# Side-chain replacements in an antibody Fv directed at a DUF1488 protein

A binding site built largely from loops poses a mixed chemical problem: exposed backbone needs hydrogen-bond partners, aromatic rings need cover, and charges of both signs lie nearby. Such a site, bordered by helices and strands, is found on the DUF1488 domain-containing protein of Sphingomonas montanisoli, the target of the antibody Fv examined here.

Target sequence: MPYRTAIIGNLDLVEIDREGPIPAFVGKIDNRTLIVRFDVAALAKVAGKVGSGESVARALQARAPAIQAAAQTLLKGGFWTETEDGIEILVTALDL

Starting Fv: VH: EVQLVQSGAEVKKPGASVKVSCKASGYTFTGGYMYWVRQAPGQGLEWIGEISLGLGDTNFNEKFKSRATLTVDTSTSTAYLELSSLRSEDTAVYYCARNTNEMYWGQGTLVTVSS VL: DIQMTQSPSSLSASVGDRVTITCKASQNIGSVLAWFQQKPGKAPKGLIRSASILESGVPSRFSGSGSGTDFTLTISSLQPEDFATYYCQQLDDTPLTFGQGTKVEIK

Structure prediction before any mutation:
Amino acid sequence: MPYRTAIIGNLDLVEIDREGPIPAFVGKIDNRTLIVRFDVAALAKVAGKVGSGESVARALQARAPAIQAAAQTLLKGGFWTETEDGIEILVTALDL
Amino acid sequence: EVQLVQSGAEVKKPGASVKVSCKASGYTFTGGYMYWVRQAPGQGLEWIGEISLGLGDTNFNEKFKSRATLTVDTSTSTAYLELSSLRSEDTAVYYCARNTNEMYWGQGTLVTVSS
Amino acid sequence: DIQMTQSPSSLSASVGDRVTITCKASQNIGSVLAWFQQKPGKAPKGLIRSASILESGVPSRFSGSGSGTDFTLTISSLQPEDFATYYCQQLDDTPLTFGQGTKVEIK
């Protein structure tokens, strides 16, 4: 089924290694990979009180329900891009 | 910069078909949906359906499902709406639209159906 | 189908006025709502996504609020270029229905 009606399930926080350790949430949607990424402003908004990469990851995990809700809204609105393995959603500071 | 450019106005008789094209430029013809909306003269906006640009999956307003066909040609970055069995009430401006990082709309295509 | 009801269907206002347009969904749509502006003879232009997020380049006098079933578009100080018809659209479930529109005219 097209992604518009799909429900985003549980998301696992990982570090994407392509350009250094960048936090992202990864999950599945219709047996394909869903990547939820963040712009710099979103990371700063979530982790503004923390000073390390480990602290950023912990702050993101504490906000996981809100992040999943934001990603679900973006998915339904069609605000995503297709990747080789699935789809990618960019969550901005304004989406949180 | 993303632009959606649609084909020109069409005049059709009842019972005919029309095929409207929507060419994307700015080279981001991957992911998301291309959707189609129409607006009859003096009326509001009516969603027709959508097609996933990468997967080709479609969703339709049931009102149009039996008469509407949505296709994509990735080699030309062009989406198409074909509407068959035209009636006078199908006279409208037809728009393509796309949500990516922003909401983009084509300029519209006037389709006139008259005897 | 999710019905979207806008209020008012038209209004007259002066430059500088605060304008409020409401949109009500027939069922809970979360925040999956967009607002559009349309001028005569032109395609709609996206203003707001996700109920409250302004599109790039949209003046800050525009704002959106609400979730669930009741949504509001506000123009804090109406400008001459804001005279247009405004539409809401829900993107929660197909068909992705629009409100009937609200025409904003010069008083």

Every structure, and every gain, loss or lack of change described below, is a computational estimate rather than a measurement. Numbering is sequential along each chain. Antibody residues are labelled heavy or light, and unlabelled residues belong to the target. Each design is made from and compared with the reference, the best design up to that point.

## Heavy CDR1 and CDR2 with light CDR3

Design 1 combines heavy G31H + light L91N. Heavy Gly31 only grazes Trp80, Thr81 and Glu82, and light Leu91 lies just within reach of Arg4, Lys76 and Gly77. Predicted binding is weaker. The complex cannot be modelled with confidence, so no contacts are available to explain the loss.

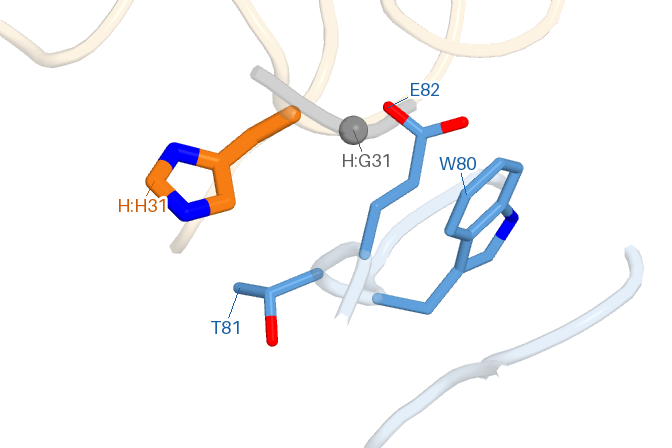
Heavy G31H beside target Trp80, Thr81 and Glu82, with the old side chain in gray, the new one in orange and target residues in blue. Throughout, dashed lines are the polar contacts of just the one model drawn; the text follows the consensus of the predictions, so the two can differ.

Design 2, heavy L55F + light L91I, changes the same light position along with heavy Leu55, which rests against Tyr3 and Glu82. The pair is predicted to be deleterious. Again no reliable arrangement emerges, and neither replacement can be singled out.

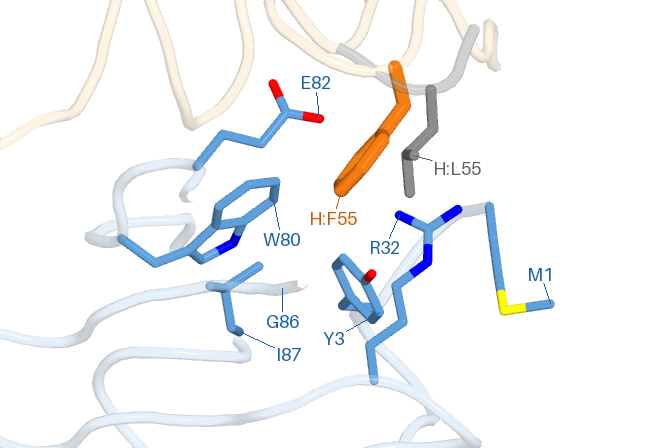
Heavy L55F with target residues including Tyr3, Arg32, Trp80 and Glu82.

Design 3 carries heavy Y33L alone. The tyrosine lies against Pro2, Arg4 and Trp80 and hydrogen-bonds to the Tyr3 backbone. Predicted binding is much stronger, and this design becomes the reference. Leucine keeps the same packing partners without the hydrogen bond, while heavy Ser52 gains a bond to Glu82 and heavy Leu55 loses contact with that residue. A compact, branched side chain probably fits better between the target's N-terminal segment and Trp80, although the contacts alone hardly explain so large a gain.

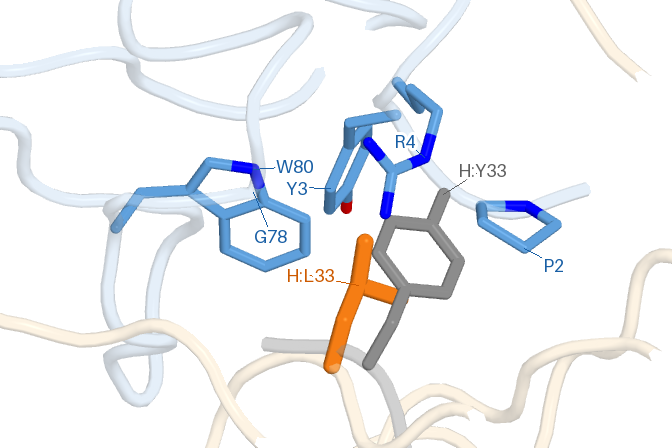
Heavy Y33L among target Pro2, Tyr3, Arg4 and Trp80.

In design 4, light L96N replaces a leucine that leans on Arg4. The effect is predicted to be neutral, and the reference stands. Asparagine hydrogen-bonds to Arg4, but heavy Leu33 loses Pro2 and heavy Asp57 loses its contacts with Met1. Arginine offers both an aliphatic stem and a polar tip, which may be why either partner is tolerated.

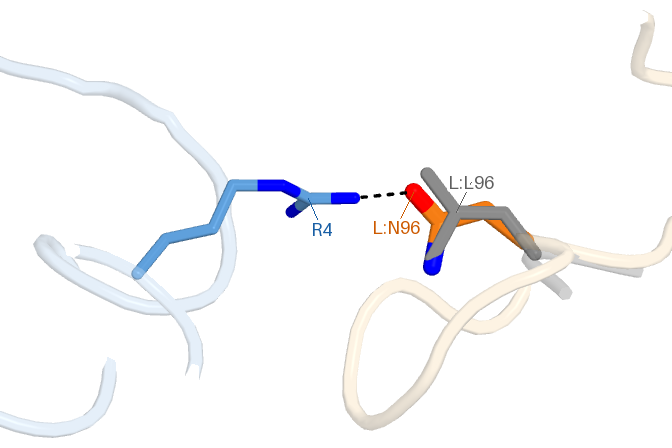
Light L96N next to target Arg4.

## Heavy CDR3 and CDR2 along the Gly77–Glu84 segment

Design 5 introduces heavy N99Y, where the asparagine hydrogen-bonds to the Gly77 backbone and contacts Phe79. This replacement is predicted to be strongly deleterious. Tyrosine still meets Phe79 but gives up the backbone bond. Heavy Tyr35 picks up bonds to Gly77 and Arg4, and light Arg49 one to Thr92, yet heavy Leu33 loses Pro2 and Arg4, and heavy Glu50 no longer packs against Arg4. The ring probably disturbs a close fit that suits a small amide.

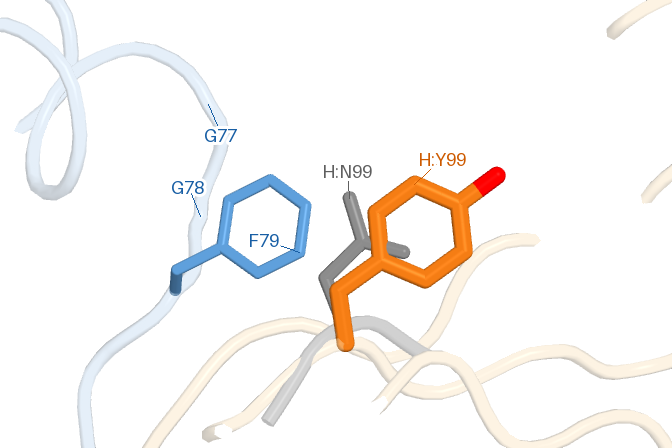
Heavy N99Y against target Gly77, Gly78 and Phe79.

Design 6 joins heavy G54S + D57E with light I53V. Heavy Gly54 bonds to Glu82 through its backbone, heavy Asp57 bonds to the Met1 backbone and touches Met1 and Pro2, and light Ile53 covers Leu94 and Asp95. Predicted binding is essentially unchanged, and the replacements are not kept. Each new residue does much the same job as the old, though the glutamate misses Pro2. New contacts with Thr81 and Leu74 may offset lost packing at Arg4 and the lost bond from heavy Ser52 to Glu82.

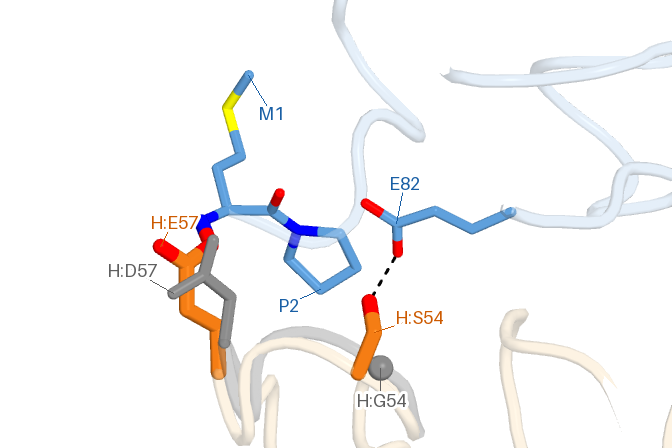
Heavy D57E and G54S with target Met1, Pro2 and Glu82.

Design 7 comprises heavy L55G + M103L and light T94S. Heavy Leu55 sits on Tyr3, heavy Met103 sits on Phe79, and light Thr94 brushes Arg4. Predicted binding is much weaker. The new leucine retains Phe79, but the glycine leaves Tyr3, the serine has no stable partner, and heavy Leu33 and Glu50 stop packing against Arg4. Reduced cover of the target's N-terminal segment is a plausible cause, though no replacement is isolated.

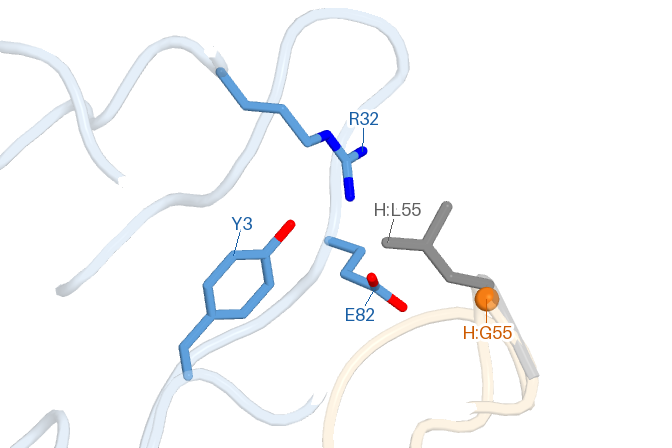
Heavy L55G near target Tyr3, Arg32 and Glu82.

In design 8, heavy S52L + G54R replaces two small residues that both hydrogen-bond to Glu82. The combination is predicted to be beneficial and becomes the reference. The leucine settles against Tyr3 and Trp80, while heavy Leu55 withdraws from Tyr3. The arginine extends along Glu82, Thr83 and Glu84, an acidic stretch that should suit it, although it also approaches the like charge of Arg32. Broader surface contact apparently outweighs the lost hydrogen bonds.

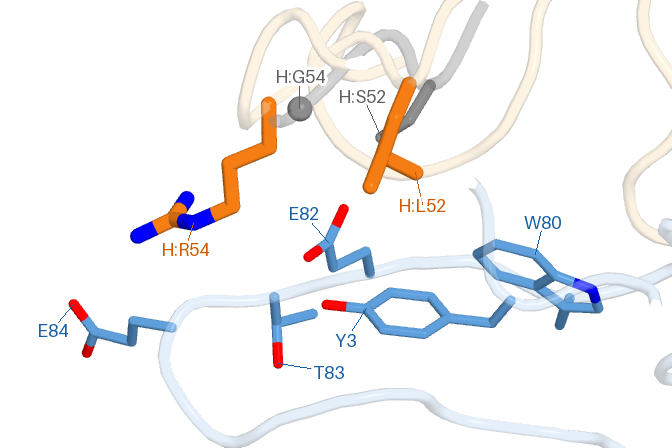
Heavy S52L and G54R with target Tyr3, Trp80, Glu82, Thr83 and Glu84.

Design 9 makes heavy T100Y + N101H and light S31R. Heavy Thr100 skims the stretch from Gly78 to Thr81, heavy Asn101 has no consistent partner, and light Ser31 scarcely reaches Thr73. Predicted binding is stronger, and all three replacements enter the reference. The tyrosine lies against Trp80 and Thr81, the histidine reaches Leu90, and the heavy Gly31 backbone gains a bond to Thr81. The light-chain arginine remains marginal, so added ring packing is the likelier, though unproven, source of the gain.

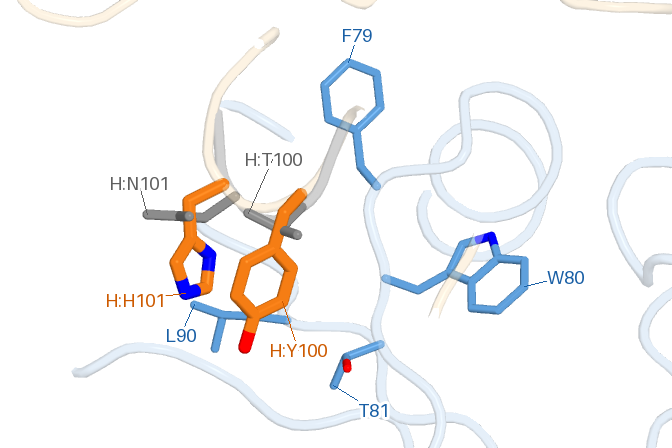
Heavy T100Y and N101H with target Phe79, Trp80, Thr81 and Leu90.

Design 10, heavy R54G + Y100T, restores the starting residues in place of the arginine along Glu82–Glu84 and the tyrosine on Trp80 and Thr81. The reversal is predicted to be deleterious, so both larger residues stay. Glycine makes no lasting contact and threonine only slight ones, while the heavy Gly31 backbone bond shifts from Thr81 to Glu82. This suggests that at least one of the larger side chains contributes, without showing which.

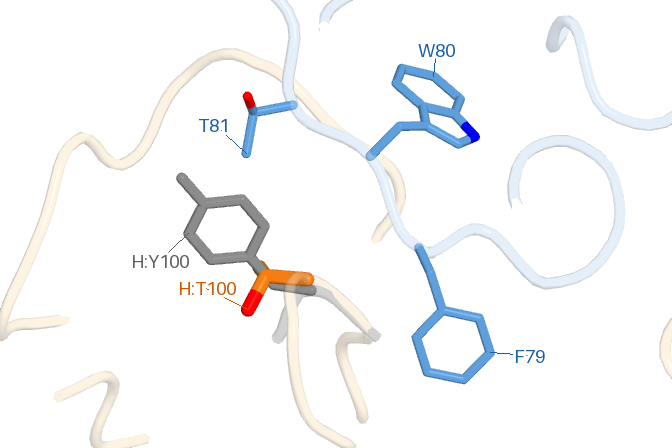
Heavy Y100T beside target Phe79, Trp80 and Thr81.

## Around Arg4 and Trp80

Design 11 pairs heavy L33M + light L91Y. In the reference, heavy Leu33 touches Pro2, Arg4 and Trp80, and light Leu91 rests on Gly77. Predicted binding weakens. Methionine retains only Trp80, and although the tyrosine adds Lys76, light Val32 loses Thr73. The flexible methionine may fill its space less well than leucine, or the new ring may shift the light chain.

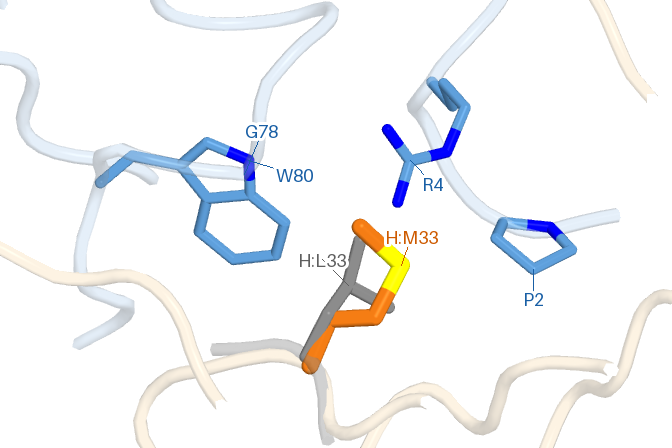
Heavy L33M among target Pro2, Arg4, Gly78 and Trp80.

In design 12, heavy R98P + light L96W replaces an arginine at the margin of Trp80 and Thr81 and the leucine against Arg4. The pair is predicted to be highly deleterious. Tryptophan still contacts Arg4, whereas proline has no stable target contact. The adjacent heavy Asn99 exchanges its Gly77 bond for bonds to the Gly78 and Trp80 backbone and loses Phe79. Proline may reshape heavy CDR3, but crowding by the tryptophan cannot be excluded.

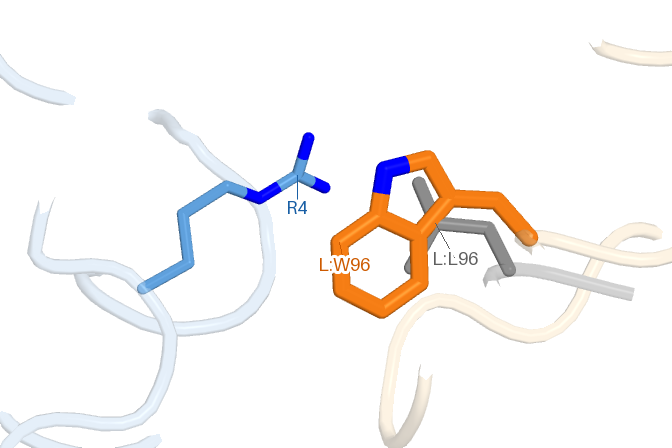
Light L96W next to target Arg4.

Design 13 combines heavy L52Y + light T94D. Heavy Leu52 lies on Tyr3 and Trp80, and light Thr94 makes only glancing contact with Arg4. Predicted binding is stronger, making this the new reference. Tyrosine keeps both partners, adds Pro2 as heavy Leu33 releases it, and hydrogen-bonds to the backbone of Tyr3 and Arg4. The aspartate forms a salt bridge with Arg4, and heavy Asp57 gains one with Arg32. Both replacements plausibly help, one by covering rings while satisfying exposed backbone, the other by complementing charge.

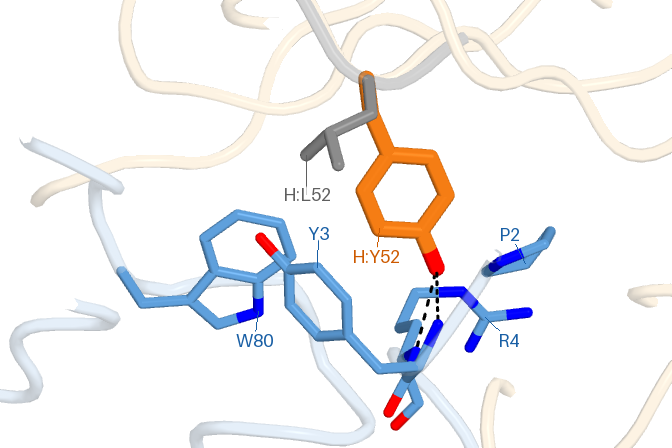
Heavy L52Y with target Pro2, Tyr3, Arg4 and Trp80.

## Backbone contacts of heavy CDR1 and CDR3

Design 14 carries heavy G31L, at a glycine whose backbone now bonds to Thr81 and to the Glu82 backbone. The replacement is predicted to be neutral and is not retained. Leucine preserves the Glu82 bond but loses that to Thr81, which heavy Thr30 now touches, and light Asp92 loses a backbone bond to Lys76. This position seems to act mainly through its main chain.

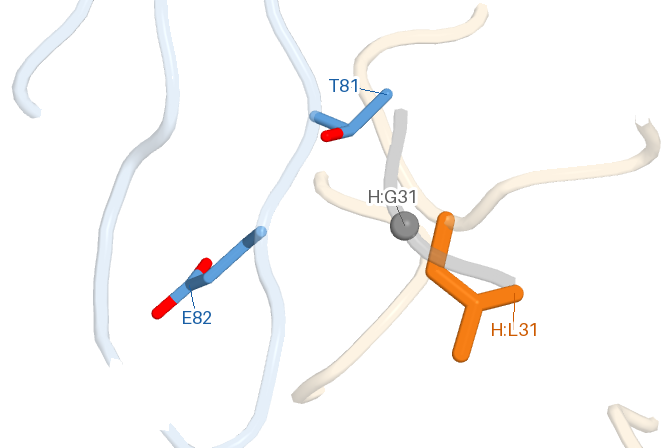
Heavy G31L beside target Thr81 and Glu82.

Design 15, heavy G31Y + N99L, changes that glycine together with the asparagine that bonds to the Gly77 backbone and lies against Gly78 and Phe79. Predicted binding is far weaker. Tyrosine keeps only the Glu82 backbone bond, and leucine touches only Gly78. The contacts at heavy position 31 resemble those in design 14, which points toward loss of the amide as the main cause, although the tyrosine is not tested alone.

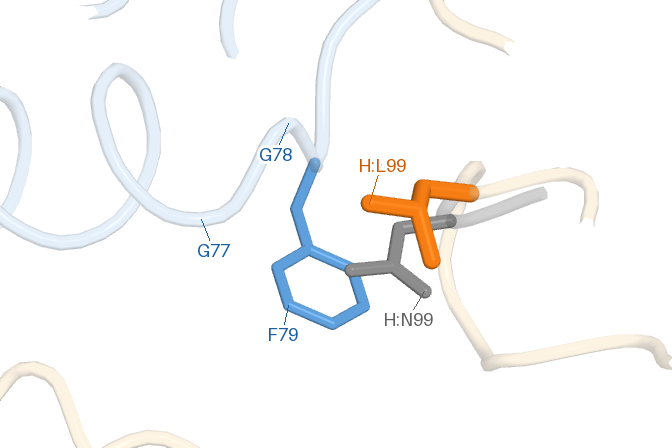
Heavy N99L against target Gly77, Gly78 and Phe79.

Design 16 applies heavy N99G + light D93T, replacing the same asparagine and an aspartate that just reaches Thr5. The combination is predicted to be deleterious. Glycine only skirts Gly78 to Trp80, threonine has no regular partner, and heavy Met103 loses Phe79. Heavy Tyr35 again takes up the Gly77 bond without an evident rescue. Because glycine adds no bulk, crowding alone is unlikely to explain the preference for asparagine.

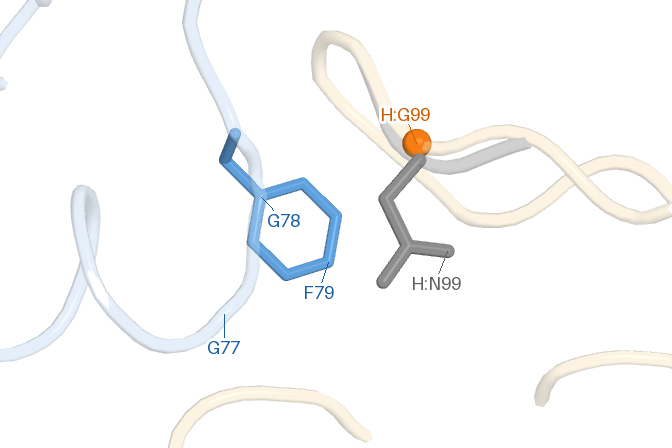
Heavy N99G with target Gly77, Gly78 and Phe79.

## The resulting interface

Design 13 is the best overall, with a confidently modelled interface and much stronger predicted binding than the starting Fv. It carries heavy Y33L + S52Y + G54R + T100Y + N101H and light S31R + T94D.

Final Fv: VH: EVQLVQSGAEVKKPGASVKVSCKASGYTFTGGLMYWVRQAPGQGLEWIGEIYLRLGDTNFNEKFKSRATLTVDTSTSTAYLELSSLRSEDTAVYYCARNYHEMYWGQGTLVTVSS VL: DIQMTQSPSSLSASVGDRVTITCKASQNIGRVLAWFQQKPGKAPKGLIRSASILESGVPSRFSGSGSGTDFTLTISSLQPEDFATYYCQQLDDDPLTFGQGTKVEIK

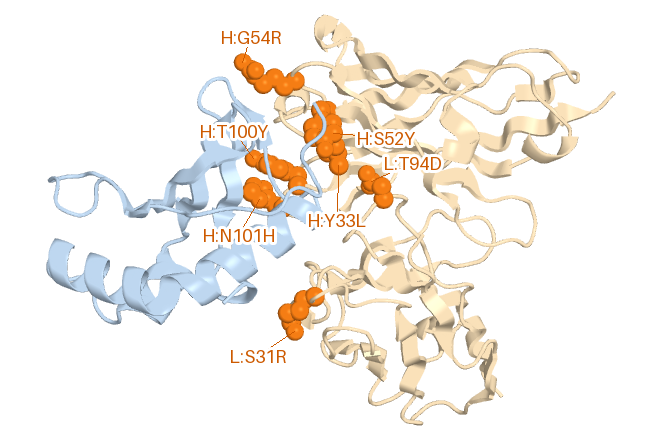
The whole final complex, with the target in pale blue, the antibody in pale orange and side chains that differ from the start as orange spheres.

The predictions favor close packing around Trp80, with a compact leucine at heavy 33 and tyrosines at heavy 52 and 100. The evidence for heavy 33 comes from a single replacement, whereas the tyrosines arrive with other changes. They also favor a small amide at heavy 99 that can bond to the Gly77 backbone, with heavy Met103 beside it on Phe79.

Charge is complemented locally in the favored model. Heavy Glu50 and light Asp94 pair with Arg4, light Asp92 with Lys76, heavy Asp57 with Arg32, and light Arg49 with Asp95, while heavy Arg54 lies along Glu82–Glu84. Leucine is tolerated at heavy 31 and asparagine at light 96, neither with a predicted gain.

The predictions argue most clearly against replacing heavy Asn99, whether with a ring, an aliphatic side chain or glycine. On the less direct evidence of combined replacements, they also discourage proline at heavy 98, tryptophan at light 96, and giving up the leucines at heavy 55 and light 91.